# Reading a nanobody interface on an acyl carrier protein

## The surface and the starting nanobody

This site poses a mixed chemical problem. The target is the acyl carrier protein from a candidate division NC10 bacterium, a member of the small protein family that carries growing fatty acid chains. The nanobody meets it on a surface where exposed hydrophobic side chains lie close to acidic ones. A binder has to cover the greasy part without leaving the charges unanswered, and it has little room in which to do both.

Target sequence: MQAMKEQYSPMADGGTSYETILKDIFARLEPHAKSGRELSESTDLNRDLNLDSLAVMELMFELEDRFNISVPMNLLPEVSTIGDLAKLVQRIEARRR

Starting nanobody sequence: QVQLQESGGGLVQPGGSLRLSCAASGSTLSNYFVGWYRQVPGKERELVATILSDDVTRFADSARGRFTISRGNAKNTVYLQMNNLKPEDTAVYYCWSLNASNFKNQTWGQGTQVTVSS

All the structures and outcomes described here were computed, so any effect on binding is a model's prediction and not a laboratory result. Numbering runs sequentially along each chain.

On the target, the hydrophobic part of the site includes Leu54, Val56, Met57, Phe61, Met73, Leu76 and Pro77. Glu58, Glu64 and Asp65 supply negative charge, and Ser53 and Asn74 offer polar contacts. In the starting model, the nanobody's Phe33, in CDR1, packed on target Ser53, Leu54 and Met57. From CDR2, binder Leu52 covered target Phe61 and Met73, while binder Arg58 formed a salt bridge with target Glu64. CDR3 ran past target Ser53, where several of its backbone groups hydrogen-bonded, and on to target Pro77, where binder Lys104 sat.

## The CDR3 tip beside target Ser53

The first candidate carried asparagine 102 to threonine, in CDR3. It ranked higher than the starting design and became the parent. Asn102 had made a backbone hydrogen bond to target Ser53, and Thr102 had no steady target contact. The backbone hydrogen bonds from binder Asn99, Ala100 and Phe103 to the same serine also disappeared. In exchange, binder Arg58 gained a salt bridge with target Asp65, and binder Phe103 packed on target Met57. More contacts were lost than gained, so the contact picture does not really explain the improvement.

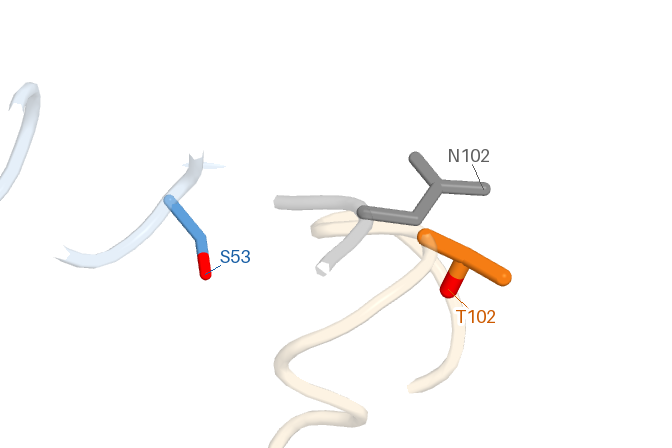
Asparagine 102 to threonine, with the old side chain in gray, the new one in orange and target Ser53 in blue. Here and below, any dashes link polar atoms that lie close in one sampled model; some don't hold up in repeat predictions, and the text doesn't count them.

The next candidate carried phenylalanine 103 to leucine, one position along in CDR3. This replacement was favored by the calculation, and the candidate became the new parent. Phe103 had packed on target Ser53, Val56, Met57 and Leu76; Leu103 kept only Ser53 and Val56. Nearby, binder Leu98 now packed on target Leu76, and the side chain of binder Lys104 hydrogen-bonded to the backbone of target Val79 and to Ser80. Binder Arg58 lost its salt bridge with target Asp65, and binder Asp54 no longer sat close to the like-charged target Glu58. One possible reading is that the smaller, still hydrophobic leucine suited this spot while its neighbors took up other contacts.

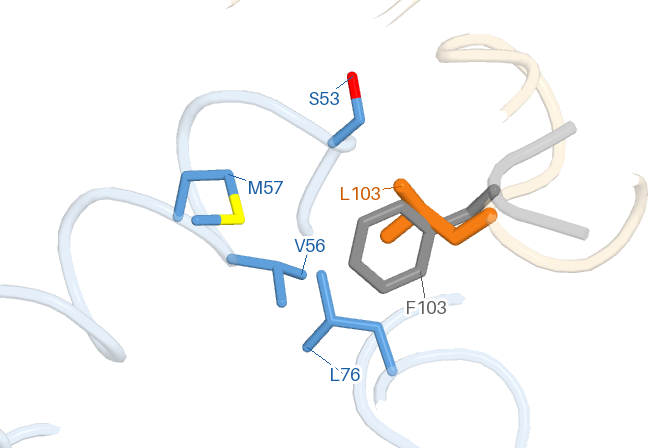
Phenylalanine 103 to leucine, shown with target Ser53, Val56, Met57 and Leu76.

## CDR2 across the helix

Threonine 50 to arginine changed a CDR2 residue facing target Met73. The candidate was far inferior by the score, and the parent stayed as it was. Thr50 had packed on Met73. For Arg50 the model reached no trustworthy placement of the complex, so there are no new contacts to read. A plausible cause is that a long, charged side chain is a poor substitute for a small one beside a hydrophobic methionine.

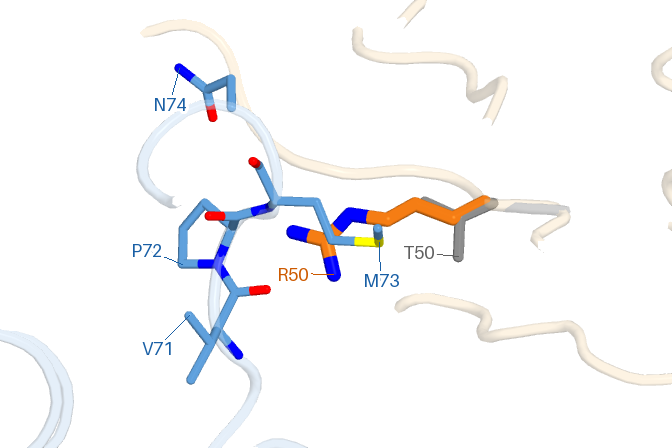
Threonine 50 to arginine, laid onto the earlier design's pose, with target Val71, Pro72, Met73 and Asn74.

Another candidate combined serine 53 to alanine, in the binder's CDR2, with leucine 103 to proline, in CDR3. It ranked much lower than the parent and was not carried forward. The binder's own Ser53 had made only marginal contact with target Leu54, whereas Leu103 had packed on target Ser53 and Val56. The model again gave no reliable placement, so the contacts cannot say what went wrong. Nor can the penalty be assigned to either replacement, although Leu103 had the larger role in the parent.

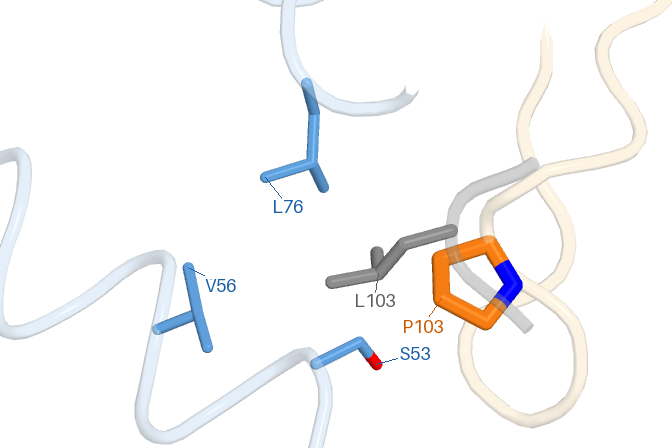
Leucine 103 to proline, shown with target Ser53, Val56 and Leu76.

A further candidate paired serine 53 to threonine with valine 56 to lysine, both in the binder's CDR2. The pair was expected to help, and the candidate became the parent. Binder residue 53 touched target Leu54 only lightly before and after. Binder Val56 had made no steady contact, but Lys56 formed a salt bridge with target Glu58. Binder Arg58 regained its salt bridge with target Asp65, and binder Leu47, in the framework, packed on target Met73. On the other side of the ledger, binder Leu52 lost its packing on Met73, and binder Asp54 again sat close to Glu58, a like-charge pairing. The new positive charge facing an acidic residue probably contributed, but the two replacements were not separated.

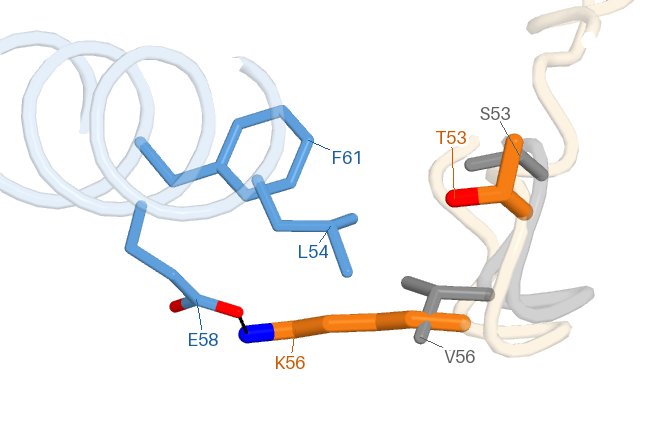
Valine 56 to lysine and serine 53 to threonine, shown with target Leu54, Glu58 and Phe61.

## The middle of CDR3

Serine 101 to alanine altered a CDR3 residue in the middle of the loop. The calculation put this candidate level with the parent, which was kept. Neither Ser101 nor Ala101 made a steady contact with the target. That fits the flat result: removing a small polar group that touches nothing would be expected to cost little.

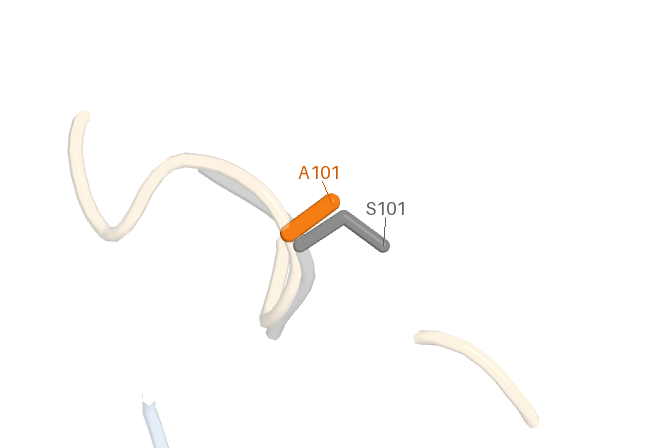
Serine 101 to alanine, where no target residue is close enough to be drawn.

Next door, alanine 100 to valine enlarged a small CDR3 side chain. The replacement was strongly disfavored by the calculation, and the parent did not change. The backbone of Ala100 had hydrogen-bonded to target Ser53, while Val100 barely reached that residue. Binder Leu47 also lost its packing on target Met73, and binder Asp54 moved out of the neighborhood of target Glu58. The extra bulk at position 100 may have been hard to accommodate close to the target.

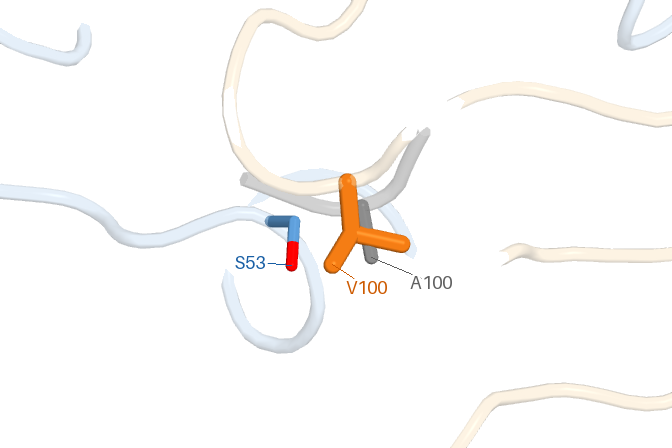
Alanine 100 to valine, shown with target Ser53.

The following candidate joined leucine 52 to valine, in CDR2, with alanine 100 to threonine, in CDR3. It was expected to hurt binding badly, and the parent was retained. Leu52 had packed on target Leu54, Met57 and Phe61; Val52 kept Met57 and Phe61 but lost Leu54. Thr100 preserved the backbone hydrogen bond to target Ser53, so losing that bond cannot be the explanation here. Binder Leu47 let go of target Met73, and binder Asp54 lost both its packing on Leu54 and its proximity to Glu58. Less hydrophobic cover from position 52 and more bulk at position 100 are both possible causes, and this candidate cannot tell them apart.

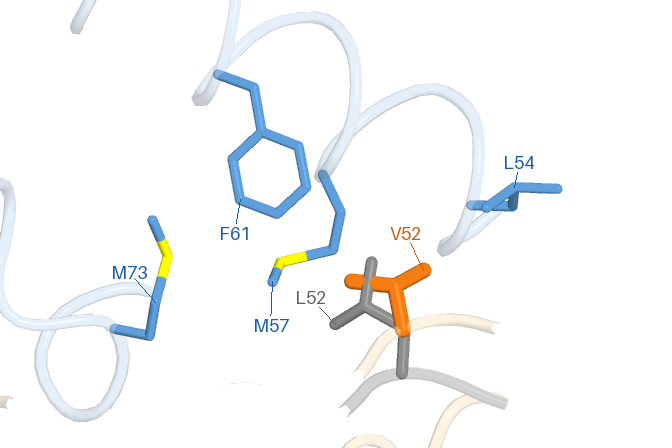
Leucine 52 to valine, shown with target Leu54, Met57, Phe61 and Met73.

## Hydrophobic cover from all three loops

Phenylalanine 33 to valine, in CDR1, was then combined with leucine 103 to phenylalanine, in CDR3. By the score this candidate was far inferior, and it was set aside. Phe33 had packed on target Ser53, Leu54, Met57 and Met73, but Val33 held only Met57. Phe103 packed on target Ser53 and Val56, just as Leu103 had. Binder Leu47 also lost Met73. The smaller side chain at position 33 matches the visible loss of cover, though the change at position 103 may have added to the penalty.

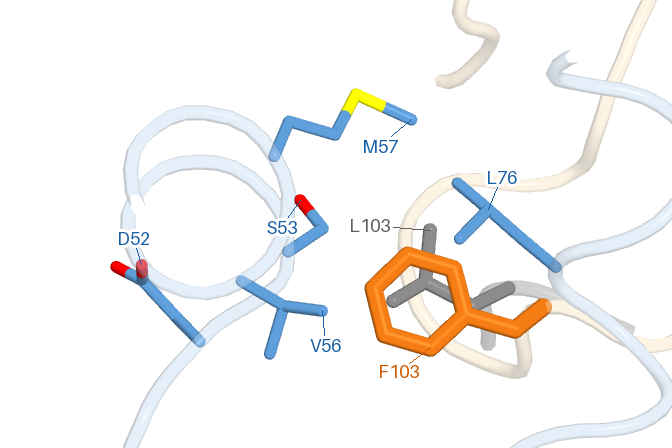
Leucine 103 to phenylalanine, shown with target Asp52, Ser53, Val56, Met57 and Leu76.

In another candidate, leucine 52 to valine, in CDR2, came with lysine 104 to glutamine, in CDR3. The pair ranked far lower, leaving the parent in place. In the parent, Leu52 packed on target Leu54, Met57 and Phe61. Lys104 packed on target Pro77, used its side chain to hydrogen-bond to that residue's backbone, and also hydrogen-bonded to Ser80. No dependable model of the changed complex emerged, so the fate of these contacts is unknown. The candidate removed both some hydrophobic bulk and a positive charge, and the result does not show which mattered more.

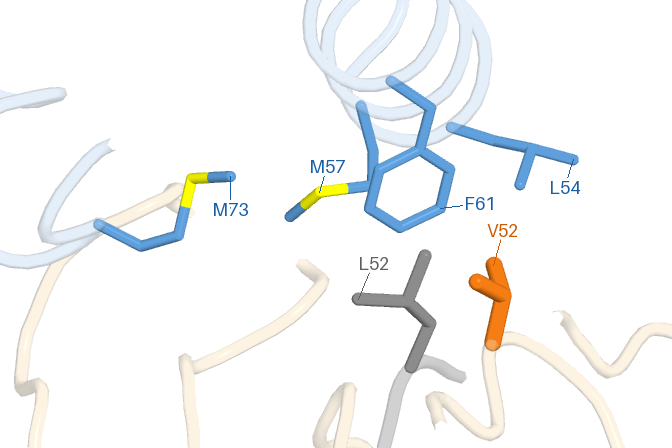
Leucine 52 to valine, shown with target Leu54, Met57, Phe61 and Met73.

Lysine 56 to arginine, in CDR2, was tried together with leucine 103 to glutamate, in CDR3. This candidate was inferior by the score, by a plain margin, and the parent stood. Arg56 kept the salt bridge with target Glu58 and packed on it as well. Glu103 hydrogen-bonded through its side chain to the backbone of target Ser53 and packed on that residue, but gave up Val56. Binder Arg58 lost its salt bridge with target Asp65, and binder Asp54 no longer lay near Glu58. Exchanging a hydrophobic side chain for a negative one on a partly acidic surface is a reasonable suspect, but the replacements were not tested separately.

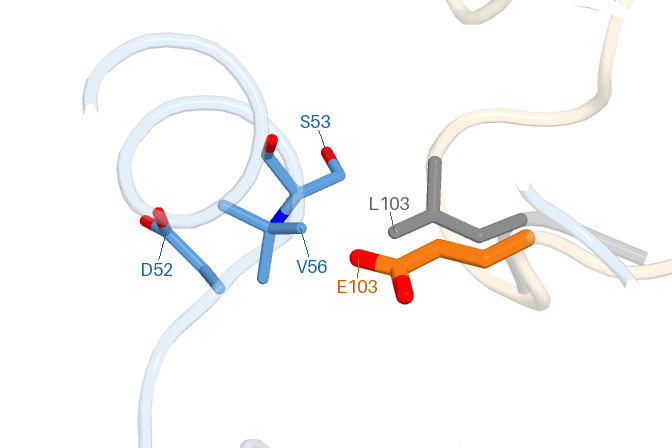
Leucine 103 to glutamate, shown with target Asp52, Ser53 and Val56.

Phenylalanine 33 to methionine changed the CDR1 position alone. The candidate ranked lower than the parent, which remained in use. Of the four target residues that Phe33 had packed on, Ser53, Leu54, Met57 and Met73, Met33 kept only Met57. Binder Leu47 lost Met73 too, and the close approach of binder Asp54 to target Glu58 was gone. Methionine is hydrophobic but has no aromatic ring, and the narrower cover suggests that it could not stand in for phenylalanine.

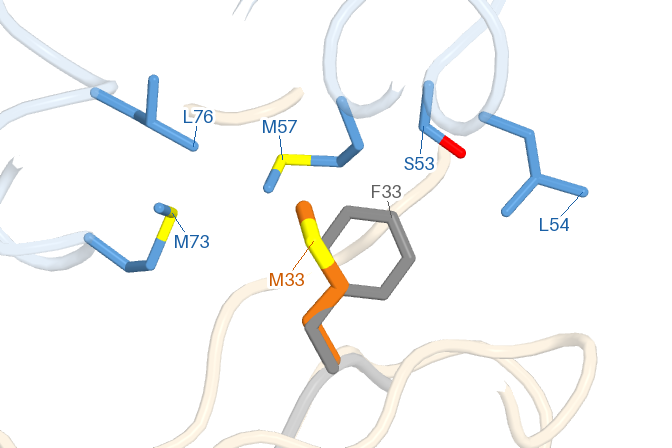
Phenylalanine 33 to methionine, shown with target Ser53, Leu54, Met57, Met73 and Leu76.

## The Met73 side and the charged rim

Tryptophan 96 to tyrosine and asparagine 99 to aspartate, both in CDR3, were introduced together. The candidate was superior by the score and became the parent. Tyr96 packed on target Met73 and Asn74, as Trp96 had. Residue 99 made no steady target contact in either form. The only other recorded difference was a loss: the side chain of binder Gln106 no longer hydrogen-bonded to the backbone of Asn74. The contacts therefore leave the gain unexplained, and it belongs to the pair. What can be said is that an aromatic residue at position 96 kept its place with a smaller ring system.

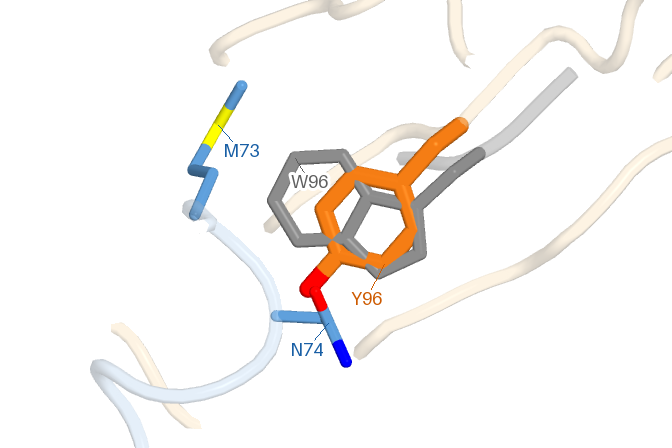
Tryptophan 96 to tyrosine, shown with target Met73 and Asn74.

Arginine 58 to glycine removed a whole side chain from CDR2. It was expected to hurt severely, and the parent was unchanged. Arg58 had formed salt bridges with target Glu64 and Asp65, packed on Phe61 and hydrogen-bonded through its side chain to the backbone of Phe61. Gly58 barely grazed Phe61. The salt bridge between binder Lys56 and target Glu58 was lost as well. The likely reason is simple: glycine has neither the positive charge nor the reach to replace arginine beside two acids.

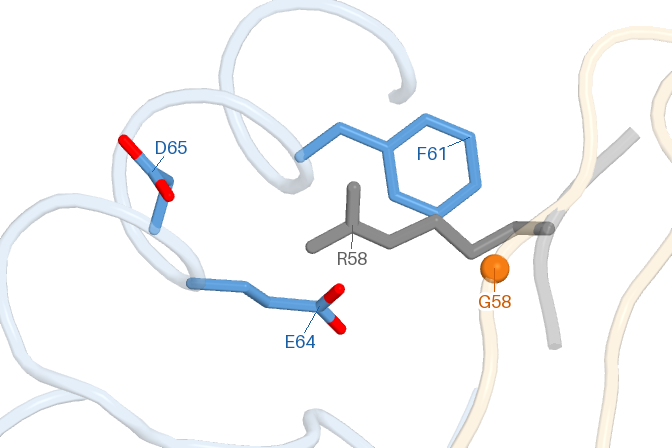
Arginine 58 to glycine, shown with target Phe61, Glu64 and Asp65.

Valine 34 to threonine, in CDR1, accompanied lysine 104 to aspartate, in CDR3. The calculation disfavored this candidate by a wide margin, and it was not adopted. Residue 34 only brushed target Met73 in both versions. Lys104 had packed on target Pro77 and hydrogen-bonded to its backbone, whereas Asp104 made no steady contact. Binder Leu103 also lost its packing on target Val56. The switch from a long positive side chain to a short negative one is the more visible disruption, though the threonine cannot be cleared.

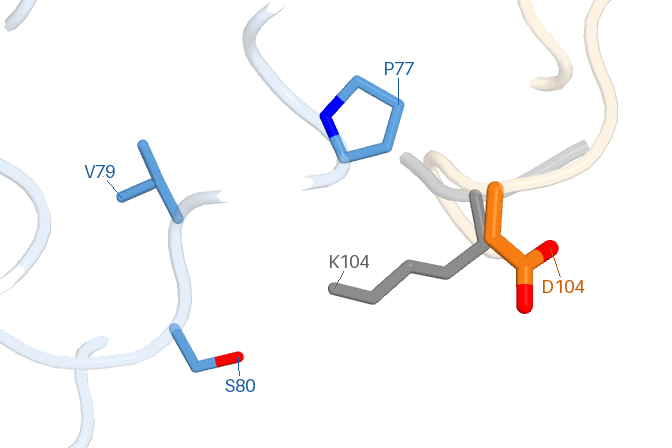
Lysine 104 to aspartate, shown with target Pro77, Val79 and Ser80.

Phenylalanine 33 to leucine was another single change in CDR1. It ranked far below the parent, which was kept. Phe33 had packed on target Ser53, Leu54 and Met57. Leu33 stayed on Met57 and picked up Met73, but lost Ser53 and Leu54. Binder Asp54 also moved away from target Glu58. Hydrophobic character alone was apparently not enough here, and the missing aromatic ring may account for the drop.

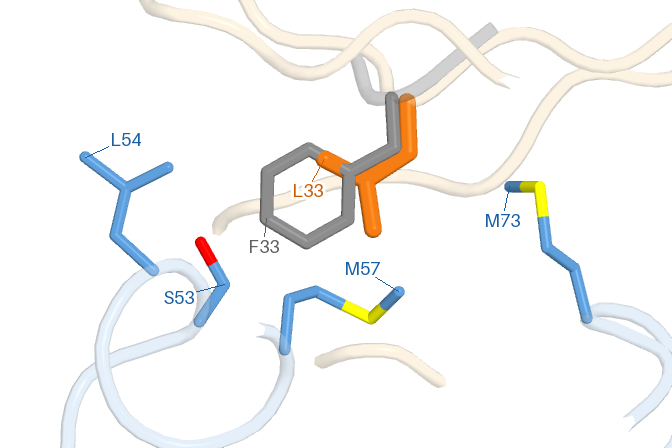
Phenylalanine 33 to leucine, shown with target Ser53, Leu54, Met57 and Met73.

Valine 34 to asparagine, in CDR1, was paired with leucine 98 to proline, in CDR3. This candidate was much inferior by the score, and the parent held. Val34 had lightly touched target Met73, and Leu98 had packed on target Leu76. The model offered no credible arrangement after the change, so the contacts give no cause. The loss cannot be divided between a polar group at position 34 and the removal of leucine at position 98.

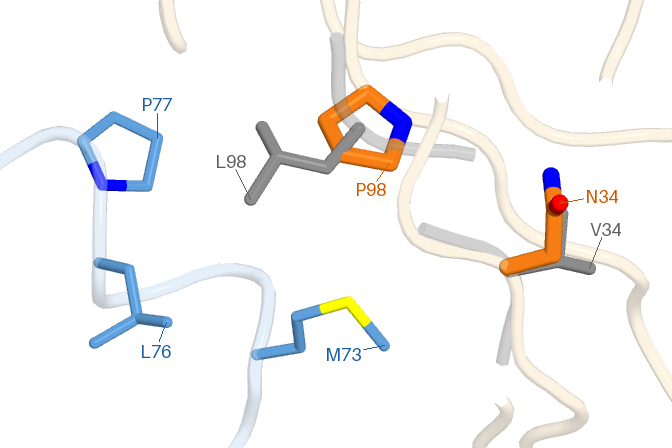
Leucine 98 to proline and valine 34 to asparagine, laid onto the earlier design's pose, with target Met73, Leu76 and Pro77.

## The best design and what this target wants

The best design overall was the candidate with Tyr96 and Asp99, which also carried Thr53, Lys56, Thr102 and Leu103 from earlier steps. It was predicted to be far better than the starting nanobody.

Final nanobody sequence: QVQLQESGGGLVQPGGSLRLSCAASGSTLSNYFVGWYRQVPGKERELVATILTDDKTRFADSARGRFTISRGNAKNTVYLQMNNLKPEDTAVYYCYSLDASTLKNQTWGQGTQVTVSS

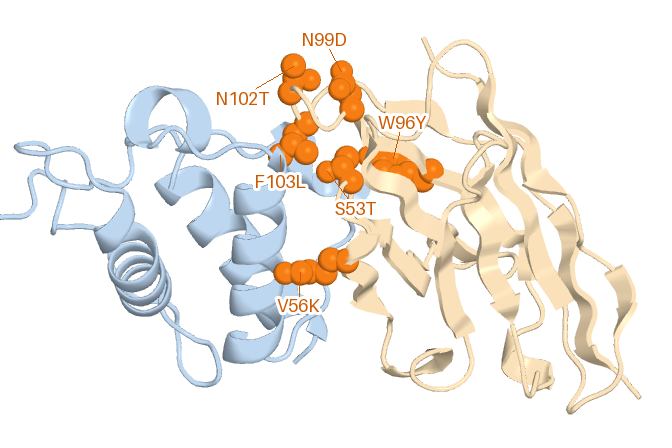
The whole final complex, with the target in pale blue, the binder in pale orange and the side chains that differ from the start as orange spheres.

The predictions favor a binder that covers the hydrophobic surface and places positive charge against its acidic edge. At position 33 they favor phenylalanine: methionine and leucine each ranked lower alone, and valine did so in a pair. Leucine at position 52 covers target Leu54, Met57 and Phe61, and both pairs containing valine there fared badly, though neither isolates it. At position 103, leucine outranked phenylalanine in a direct comparison. Proline, glutamate and a return to phenylalanine appeared only in losing pairs.

Among the charged positions, Arg58 has the clearest support, because its removal alone was costly. Lys56 answers target Glu58, but its benefit came alongside Thr53. Lysine at position 104 looks useful against target Pro77, with the caution that glutamine and aspartate were tested only in combinations.

Small residues are favored where space seems limited: alanine at position 100, and threonine rather than arginine at position 50. Position 101 tolerated alanine without a change in rank. An aromatic residue at position 96 can cover target Met73 and Asn74, but the advantage of tyrosine cannot be separated from that of Asp99. The benefit of Thr102 remains unexplained by its contacts.

The things to avoid, on these predictions, are trimming the hydrophobic cover at position 33, giving up the positive charge at position 58, adding bulk at position 100 and putting a long charged side chain at position 50.